The binder covers a mostly helical surface on a stress-response A/B barrel domain-containing protein from Pseudonocardia. Two stretches of the target's chain meet there, mixing hydrophobic side chains with charged ones.

Target sequence: MLSHTVLFRLRRPFDDEQRAEFVAALRTFAAEAPLTAGPMTVTVNLGVRDPANARFADAALSATFTDAETFTSYLKHPRHQVLATEVLEPACASWLSLQAEVS

The binder is a nanobody, numbered sequentially along its chain, and starts as: QVQLQESGGGLVQAGGSLRLSCAASGTSFFILGAGWYRQAPGKERELVASIRLFFGPEYADSVKGRFTISRDNAKNTVYLQMNSLKPEDTAVYYCAVKGLFRTPTDGGFDYWGQGTQVTVSS

Co-folded model of the target and the binder:
Amino acid sequence: MLSHTVLFRLRRPFDDEQRAEFVAALRTFAAEAPLTAGPMTVTVNLGVRDPANARFADAALSATFTDAETFTSYLKHPRHQVLATEVLEPACASWLSLQAEVS
Amino acid sequence: QVQLQESGGGLVQAGGSLRLSCAASGTSFFILGAGWYRQAPGKERELVASIRLFFGPEYADSVKGRFTISRDNAKNTVYLQMNSLKPEDTAVYYCAVKGLFRTPTDGGFDYWGQGTQVTVSS
Repeated sequence: MLSHTVLFRLRRPFDDEQRAEFVAALRTFAAEAPLTAGPMTVTVNLGVRDPANARFADAALSATFTDAETFTSYLKHPRHQVLATEVLEPACASWLSLQAEVS
Repeated sequence: QVQLQESGGGLVQAGGSLRLSCAASGTSFFILGAGWYRQAPGKERELVASIRLFFGPEYADSVKGRFTISRDNAKNTVYLQMNSLKPEDTAVYYCAVKGLFRTPTDGGFDYWGQGTQVTVSS
């Protein structure tokens, strides 16, 4: 099993409406994300620590995949490409992505 | 499959107002962008107003200040508020949307309505 986690940092300035639109688009995508081995989870920074600090992400996306080949197919999937070009690229200043073996 | 249905067109006197609606139905999706286009007899289809995720609306110069585009993703609906209408606004108005689909089926991302007639009399 492959674990996929992405931490997103949004562009500044993004107002509350733009941030809400980003989260809603992520959650719509995650609800029926292609090729995952279970549910895809979207989480949002609670703002407990100083949100201006560049070390803190604004949101995260987590999922598992059967293997690296399936994950590669997910990255190339048309629905992922639309998310990347229409949501992630316009909204994100940066991101960190991790693929790890689970078991 | 997404289907778009425009409504709110009709006959109105110059200086009047109309509100066009474009309701999307079918499989669940999220509107990433939308536009209103119009085509008068003998002319090419032109973009009147557009809106997309994260960015404010854009308008054709001929309608700026008179028309307002908006969207409501909870209702999967796009609107065009048209104020201070002029006879030269007479056209068939078409809604177009680009969406993020929740189903595994990969449909096209640009869908068009059938059009609604707007007629502005002197």

Every structure and outcome here is computed by a model, and none is measured.

At the start, the binder's Phe30 and Leu32 in CDR1, Leu53 and Phe54 in CDR2, and Leu100 in CDR3 lie against the target. Its framework Arg71 forms a salt bridge with the target's Glu21, and its CDR3 Lys98 forms one with the target's Glu86.

## Round 1

Introduced into this binder, asparagine in place of Phe30 and glutamate in place of Phe54 are a large setback for predicted binding. The binder's Phe30 normally rests on the target's Ala24, Ala25 and Thr28. Its Phe54 sits in a pocket lined by the target's Phe14, Gln18, Glu21, Phe22, Val87, Pro90 and Ala91. The variant cannot be placed reliably, plausibly because both nonpolar contacts turn polar and an acid lands beside the target's Glu21.

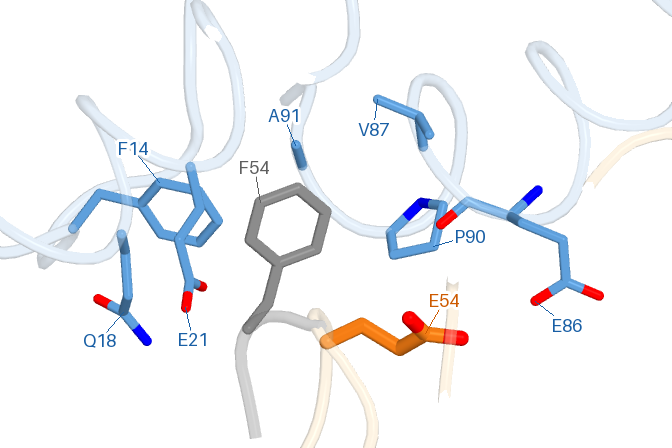
Glutamate (orange) in place of Phe54 (gray), laid onto the earlier pose near the target's Phe14, Glu21 and Val87 (blue). The close-ups each come from a single predicted structure, whose polar contacts are dashed; some don't hold up in repeat predictions, and the text doesn't count them.

## Round 2

Swapped into the running best, tryptophan in place of Phe54 and valine in place of Leu100 impair predicted binding, and the pose becomes uncertain. Tryptophan is aromatic but may be too bulky for the pocket. Valine may fall short of the target's Phe29 and Leu83, which leucine reaches. Either could be responsible.

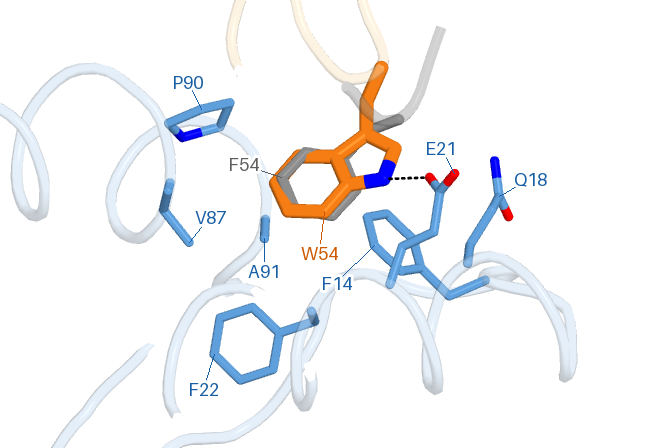
Tryptophan in place of Phe54, with the target's Phe14, Phe22 and Val87.

## Round 3

The model says asparagine in place of Leu53 and serine in place of Phe54 greatly weaken the interface. The binder's Leu53 lies along the target's Glu21, next to the pocket. No dependable pose emerges, probably because these small polar residues leave much of that surface uncovered.

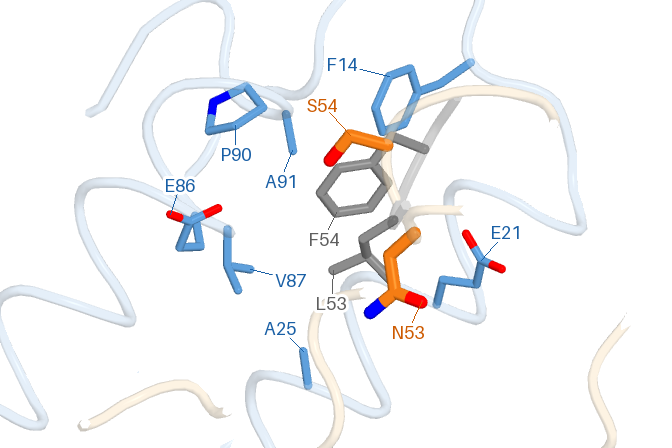
Serine in place of Phe54 and asparagine in place of Leu53, laid onto the earlier pose near the target's Phe14, Glu21 and Val87.

## Round 4

With glycine in place of Ser28 and isoleucine in place of Leu32, binding is expected to stay about flat. Binder position 28 has no lasting target contact either way, and isoleucine leans on the target's Glu86 as leucine does, a conservative exchange. The starting design remains the running best.

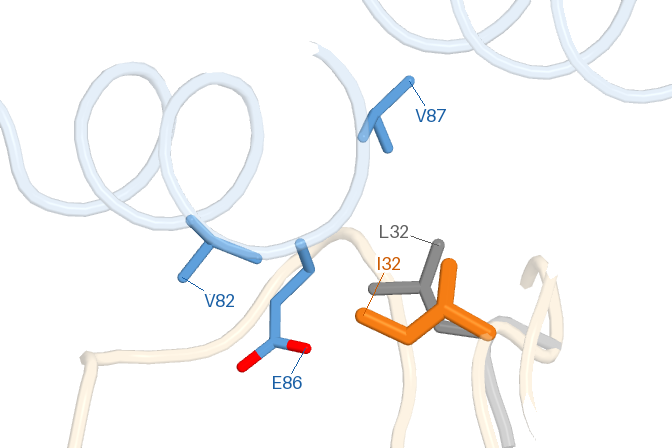
Isoleucine in place of Leu32, with the target's Val82, Glu86 and Val87.

## Round 5

Substituting glutamine in place of Leu32 and aspartate in place of Phe54 sharply reduces predicted affinity. The model finds no settled arrangement. Burying a short acid in the largely hydrophobic pocket is likely costly, and losing leucine's contact with the target's Glu86 may add to that.

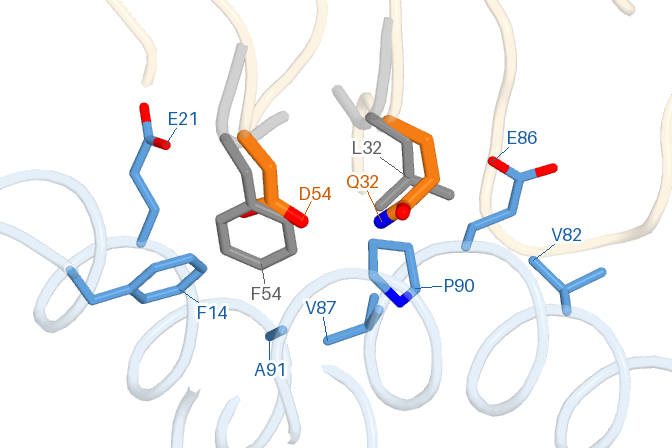
Aspartate in place of Phe54 and glutamine in place of Leu32, laid onto the earlier pose near the target's Phe14, Glu21 and Glu86.

## Round 6

Aspartate in place of Leu53, introduced with tryptophan in place of Phe54, is a large setback for modelled binding. Again the pose is unreliable. The drop exceeds that of round 2, which shares the tryptophan, perhaps because the aspartate repels the target's Glu21, though the two rounds also differ at binder position 100.

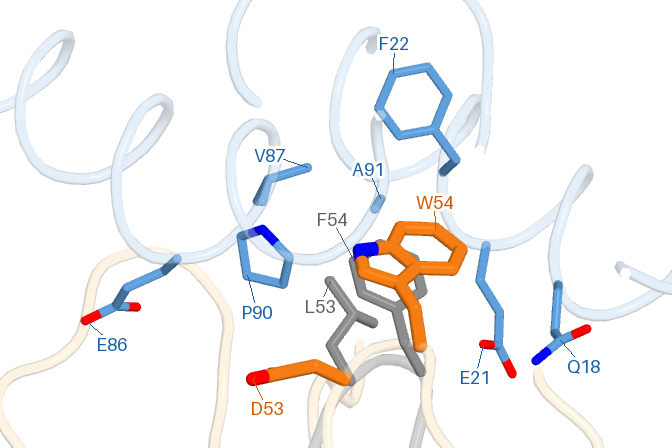
Tryptophan in place of Phe54 and aspartate in place of Leu53, with the target's Glu21, Phe22 and Val87.

## Round 7

Swapped in together, valine in place of Phe54 and leucine in place of Arg102 severely impair predicted binding, leaving no trustworthy pose. The binder's Arg102, in CDR3, has no regular target contact to lose, so suspicion falls on the valine, which is hydrophobic but probably too short for the pocket.

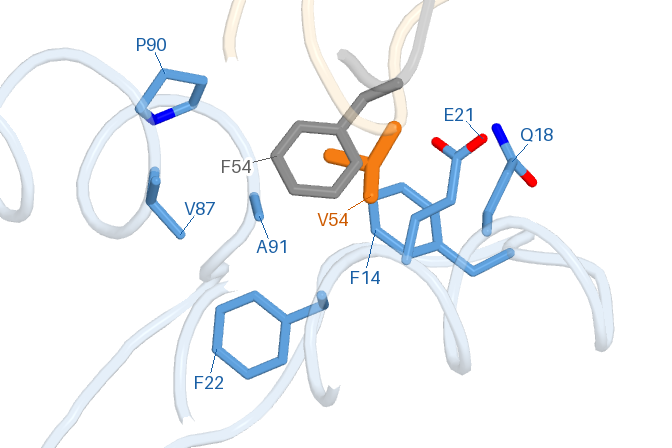
Valine in place of Phe54, with the target's Phe14, Phe22 and Val87.

## Round 8

According to the model, isoleucine in place of Leu32 and aspartate in place of Gly108 leave the interface about as strong as before. Isoleucine keeps the contact with the target's Glu86, and CDR3 position 108 stays clear of the target. The binder's Pro104 gains a contact with the target's Val82, to no evident benefit. Neither mutation is kept.

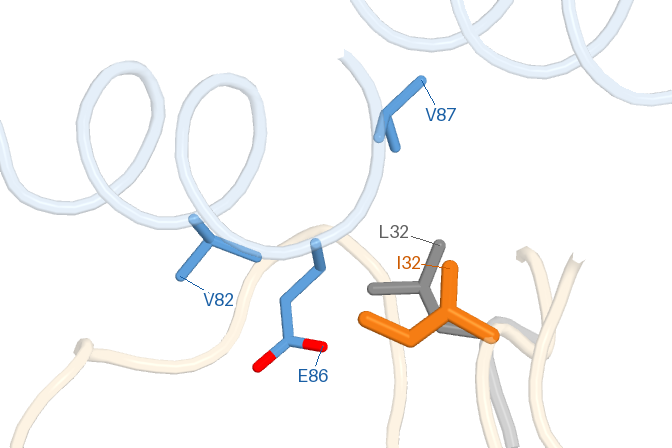
Isoleucine in place of Leu32, beside the target's Glu86 and Val87.

## Round 9

If threonine in place of Leu100 and aspartate in place of Arg102 are applied, predicted binding stays roughly level. Threonine gives up leucine's contacts with the target's Phe29 and Leu83 and only grazes Val82, while the aspartate brushes the target's Arg79. The binder's Lys98 loses its salt bridge, but its Phe101 now settles against the target's Val82, Leu83 and Val87, which may compensate. The running best is unchanged.

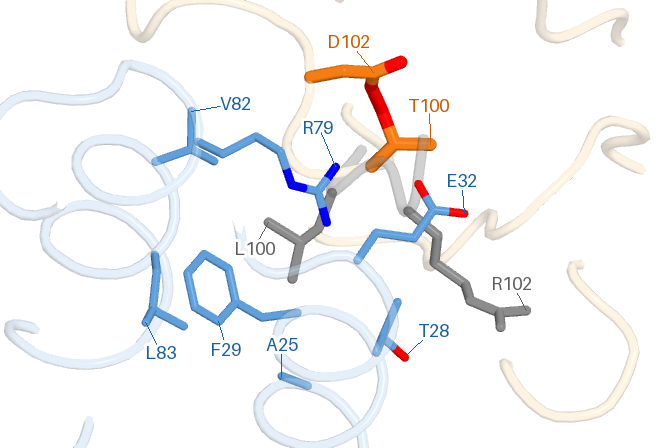
Threonine in place of Leu100 and aspartate in place of Arg102, with the target's Phe29, Arg79, Val82 and Leu83.

## Round 10

Substituting arginine in place of Lys98 and asparagine in place of Phe101 enhances predicted affinity. Arginine preserves the salt bridge to the target's Glu86. Where phenylalanine only skims the target's Arg79, asparagine lies against it and hydrogen-bonds to the backbone of the target's Thr28, so a small amide seems well suited here.

Elsewhere, the binder's Ser28 and Arg102 engage the target's Glu32, its Leu100 reaches the target's Ala25, and its Phe54 loses a backbone hydrogen bond with the target's Gln18. The credit cannot be divided between the two mutations, and both enter the running best.

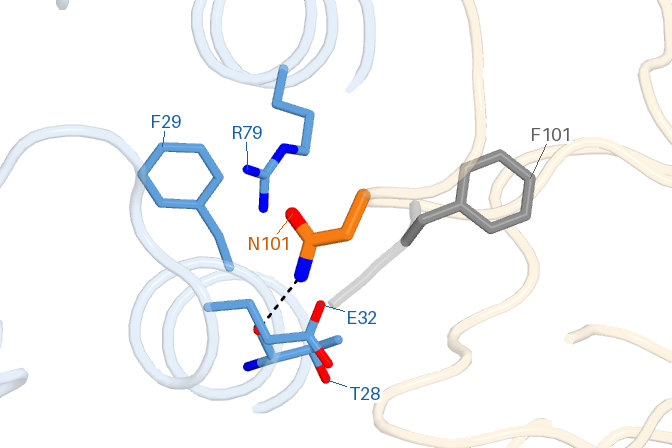
Asparagine in place of Phe101, with the target's Thr28, Glu32 and Arg79.

## Round 11

Introduced into this binder, methionine in place of Phe54 and leucine in place of Phe55 are a major setback for predicted binding. Methionine touches only the target's Gln18 and Ala91, losing the rest of the pocket. Leucine loses the contact that the binder's Phe55 makes with the target's Pro90. The binder's Leu53 picks up the target's Val87, while its Thr105 leaves the target's Pro78. These aliphatic chains apparently cannot cover what the two rings do.

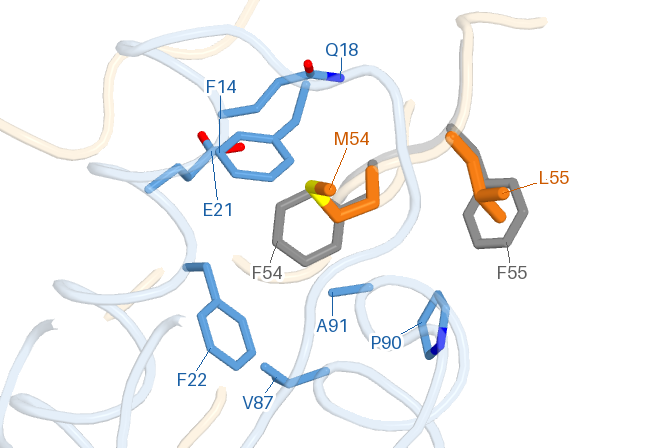
Methionine in place of Phe54 and leucine in place of Phe55, with the target's Gln18, Phe22, Pro90 and Ala91.

## Round 12

Swapped into the running best, asparagine in place of Phe55 and tyrosine in place of Thr105 impair modelled binding. Asparagine, like leucine before it, fails to hold the target's Pro90, whose ring is a natural partner for an aromatic face. In CDR3, tyrosine trades threonine's contact with the target's Pro78 for one with Val82. Either change may account for the loss.

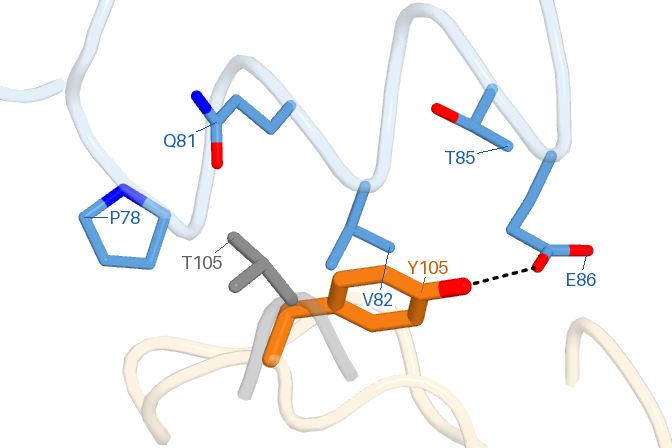
Tyrosine in place of Thr105, with the target's Pro78, Gln81 and Val82.

## Round 13

The model says valine in place of Ser28 and valine in place of Phe54 weaken the interface badly, and it offers no firm pose. Valine cannot make serine's hydrogen bond to the target's Glu32, but the resemblance to round 7 points more toward an underfilled pocket.

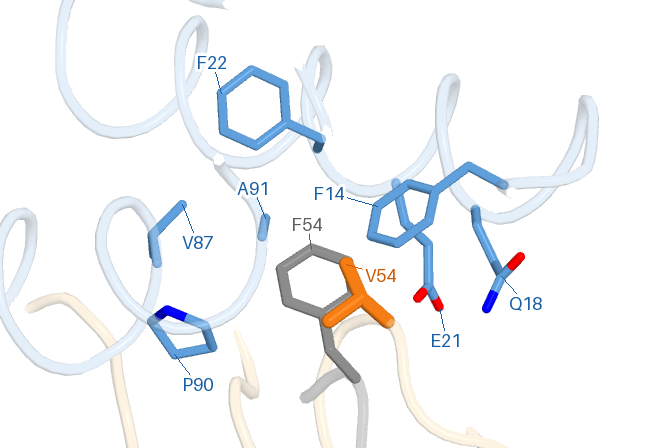
Valine in place of Phe54, near the target's Phe14, Glu21 and Phe22.

## Round 14

With valine in place of Phe54 and methionine in place of Thr103, binding is expected to fall steeply. The binder's Thr103, in CDR3, has only a faint contact with the target's Val82 to give up. The pose is once more unresolved, and a third such result with a different partner strongly implicates the valine.

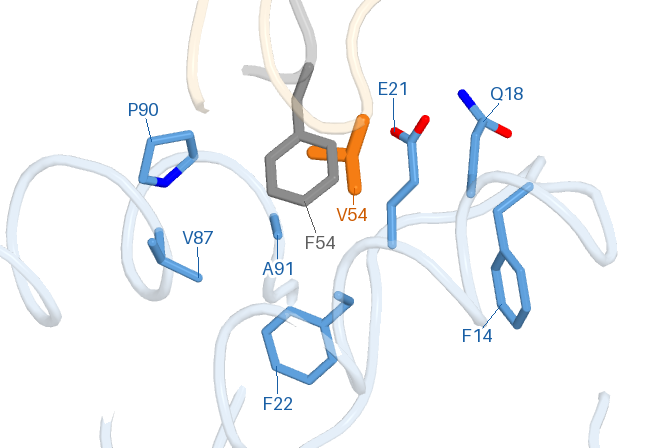
Valine in place of Phe54, near the target's Phe22, Val87 and Ala91.

## Round 15

Substituting arginine in place of Gly99 and serine in place of Pro104 raises predicted affinity. Binder position 99 makes no consistent target contact before or after, and serine grazes the target's Val82 just as proline does. The binder's Ser28 and Arg102 even let go of the target's Glu32. The contacts do not explain the gain, though replacing a glycine and a proline could alter the shape CDR3 prefers. Both mutations are carried forward.

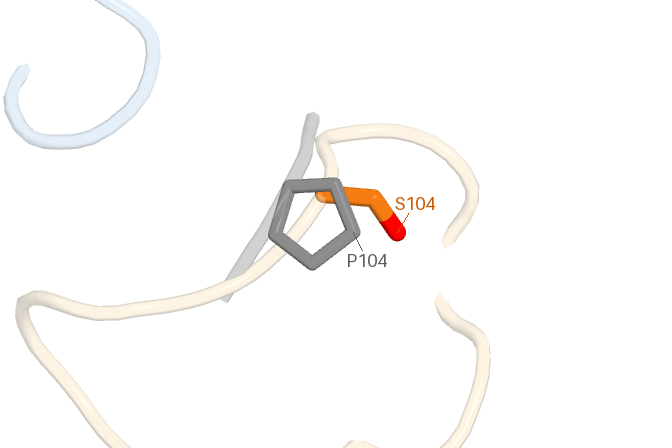
Serine in place of Pro104, with no target residue near enough to draw.

## Round 16

Introduced together, isoleucine in place of Leu32 and valine in place of Thr105 are about neutral for predicted binding. Isoleucine again meets the target's Glu86. Valine, shaped much like threonine, keeps the contact with the target's Pro78, suggesting that the hydroxyl is dispensable. Neither is adopted.

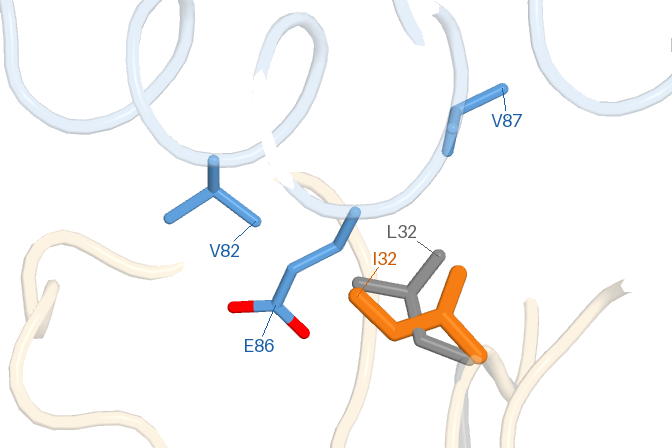
Isoleucine in place of Leu32, near the target's Val82 and Glu86.

## Round 17

Swapped into the running best, asparagine in place of Arg98 and leucine in place of Asn101 impair predicted binding. The short, neutral Asn98 loses the salt bridge and scarcely reaches the target's Glu86. Leucine spreads across the target's Thr28, Phe29, Glu32 and Arg79, but the backbone hydrogen bond is gone. The binder's Arg102 moves to the target's Val82 and Glu86, taking over the salt bridge, and its Ser28 bonds again to the target's Glu32. These additions apparently do not repay the loss of the original polar contacts.

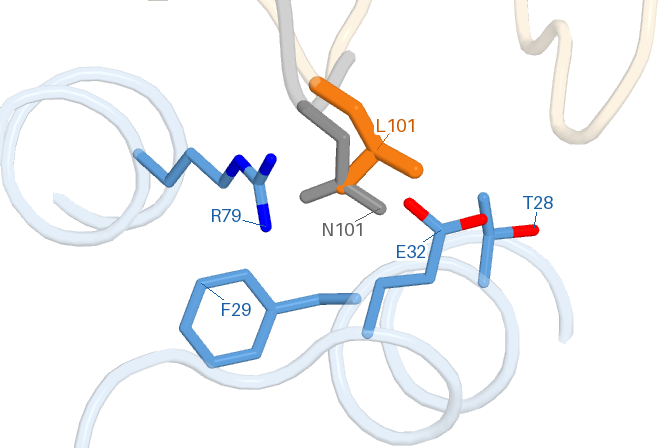
Leucine in place of Asn101, with the target's Thr28, Phe29, Glu32 and Arg79.

## Round 18

The model says serine in place of Gly56 and aspartate in place of Thr103 strengthen the interface. Binder position 56, in CDR2, has no stable target contact in either form. Threonine, by now just brushing the target's Pro78, gives way to an aspartate that forms a salt bridge with the target's Arg79. That charge pair is the likelier cause, although it is not tested alone. Both mutations are kept.

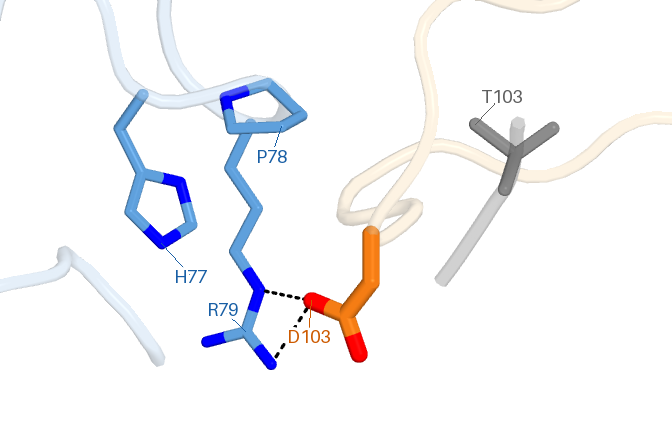
Aspartate in place of Thr103, with the old binder laid onto the new pose beside the target's His77, Pro78 and Arg79.

## The overall best

The round 18 design is the overall best, carrying Ser56, Arg98, Arg99, Asn101, Asp103 and Ser104. Its predicted binding is far better than that of the start, and the model is confident of its interface.

Final sequence: QVQLQESGGGLVQAGGSLRLSCAASGTSFFILGAGWYRQAPGKERELVASIRLFFSPEYADSVKGRFTISRDNAKNTVYLQMNSLKPEDTAVYYCAVRRLNRDSTDGGFDYWGQGTQVTVSS

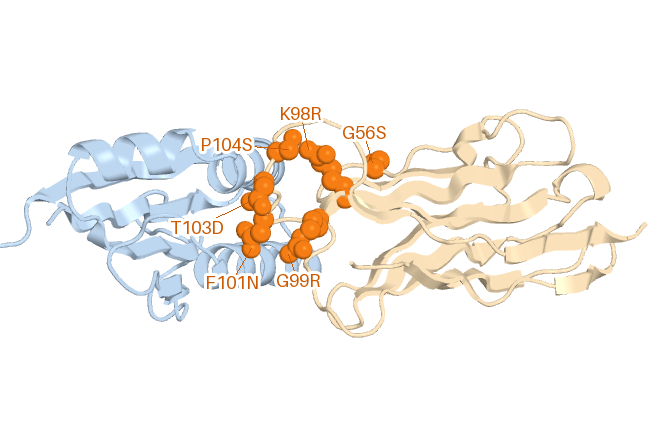
The whole final complex, with the target pale blue, the binder pale orange and the side chains that differ from the start as orange spheres.

## What this target wants

Above all, the predictions favor phenylalanine at binder position 54, in the pocket around the target's Phe14, Phe22 and Val87. Every variant that replaces it fares worse, although each carries a second mutation. The favored design surrounds it with hydrophobic contacts: the binder's Phe55 on the target's Pro90, Leu53 on Glu21 and Val87, Phe30 on Ala24, Ala25 and Thr28, and Leu100 on Ala25, Thr28, Phe29 and Leu83. Leucine or isoleucine serves at binder position 32, and threonine or valine at 105.

Around these contacts, the predictions favor matched polar partners. The binder's Arg71 and Arg98 face the target's Glu21 and Glu86, its Asp103 faces the target's Arg79, and its Asn101 bonds to the backbone of the target's Thr28. The binder's Arg99 and Ser104 help as a pair, for reasons the contacts leave open.

The predictions disfavor smaller, polar, flexible or bulkier side chains at binder position 54, acids near the target's Glu21, losing the ring at binder position 55, and giving up the charge at 98 together with the hydrogen bond at 101.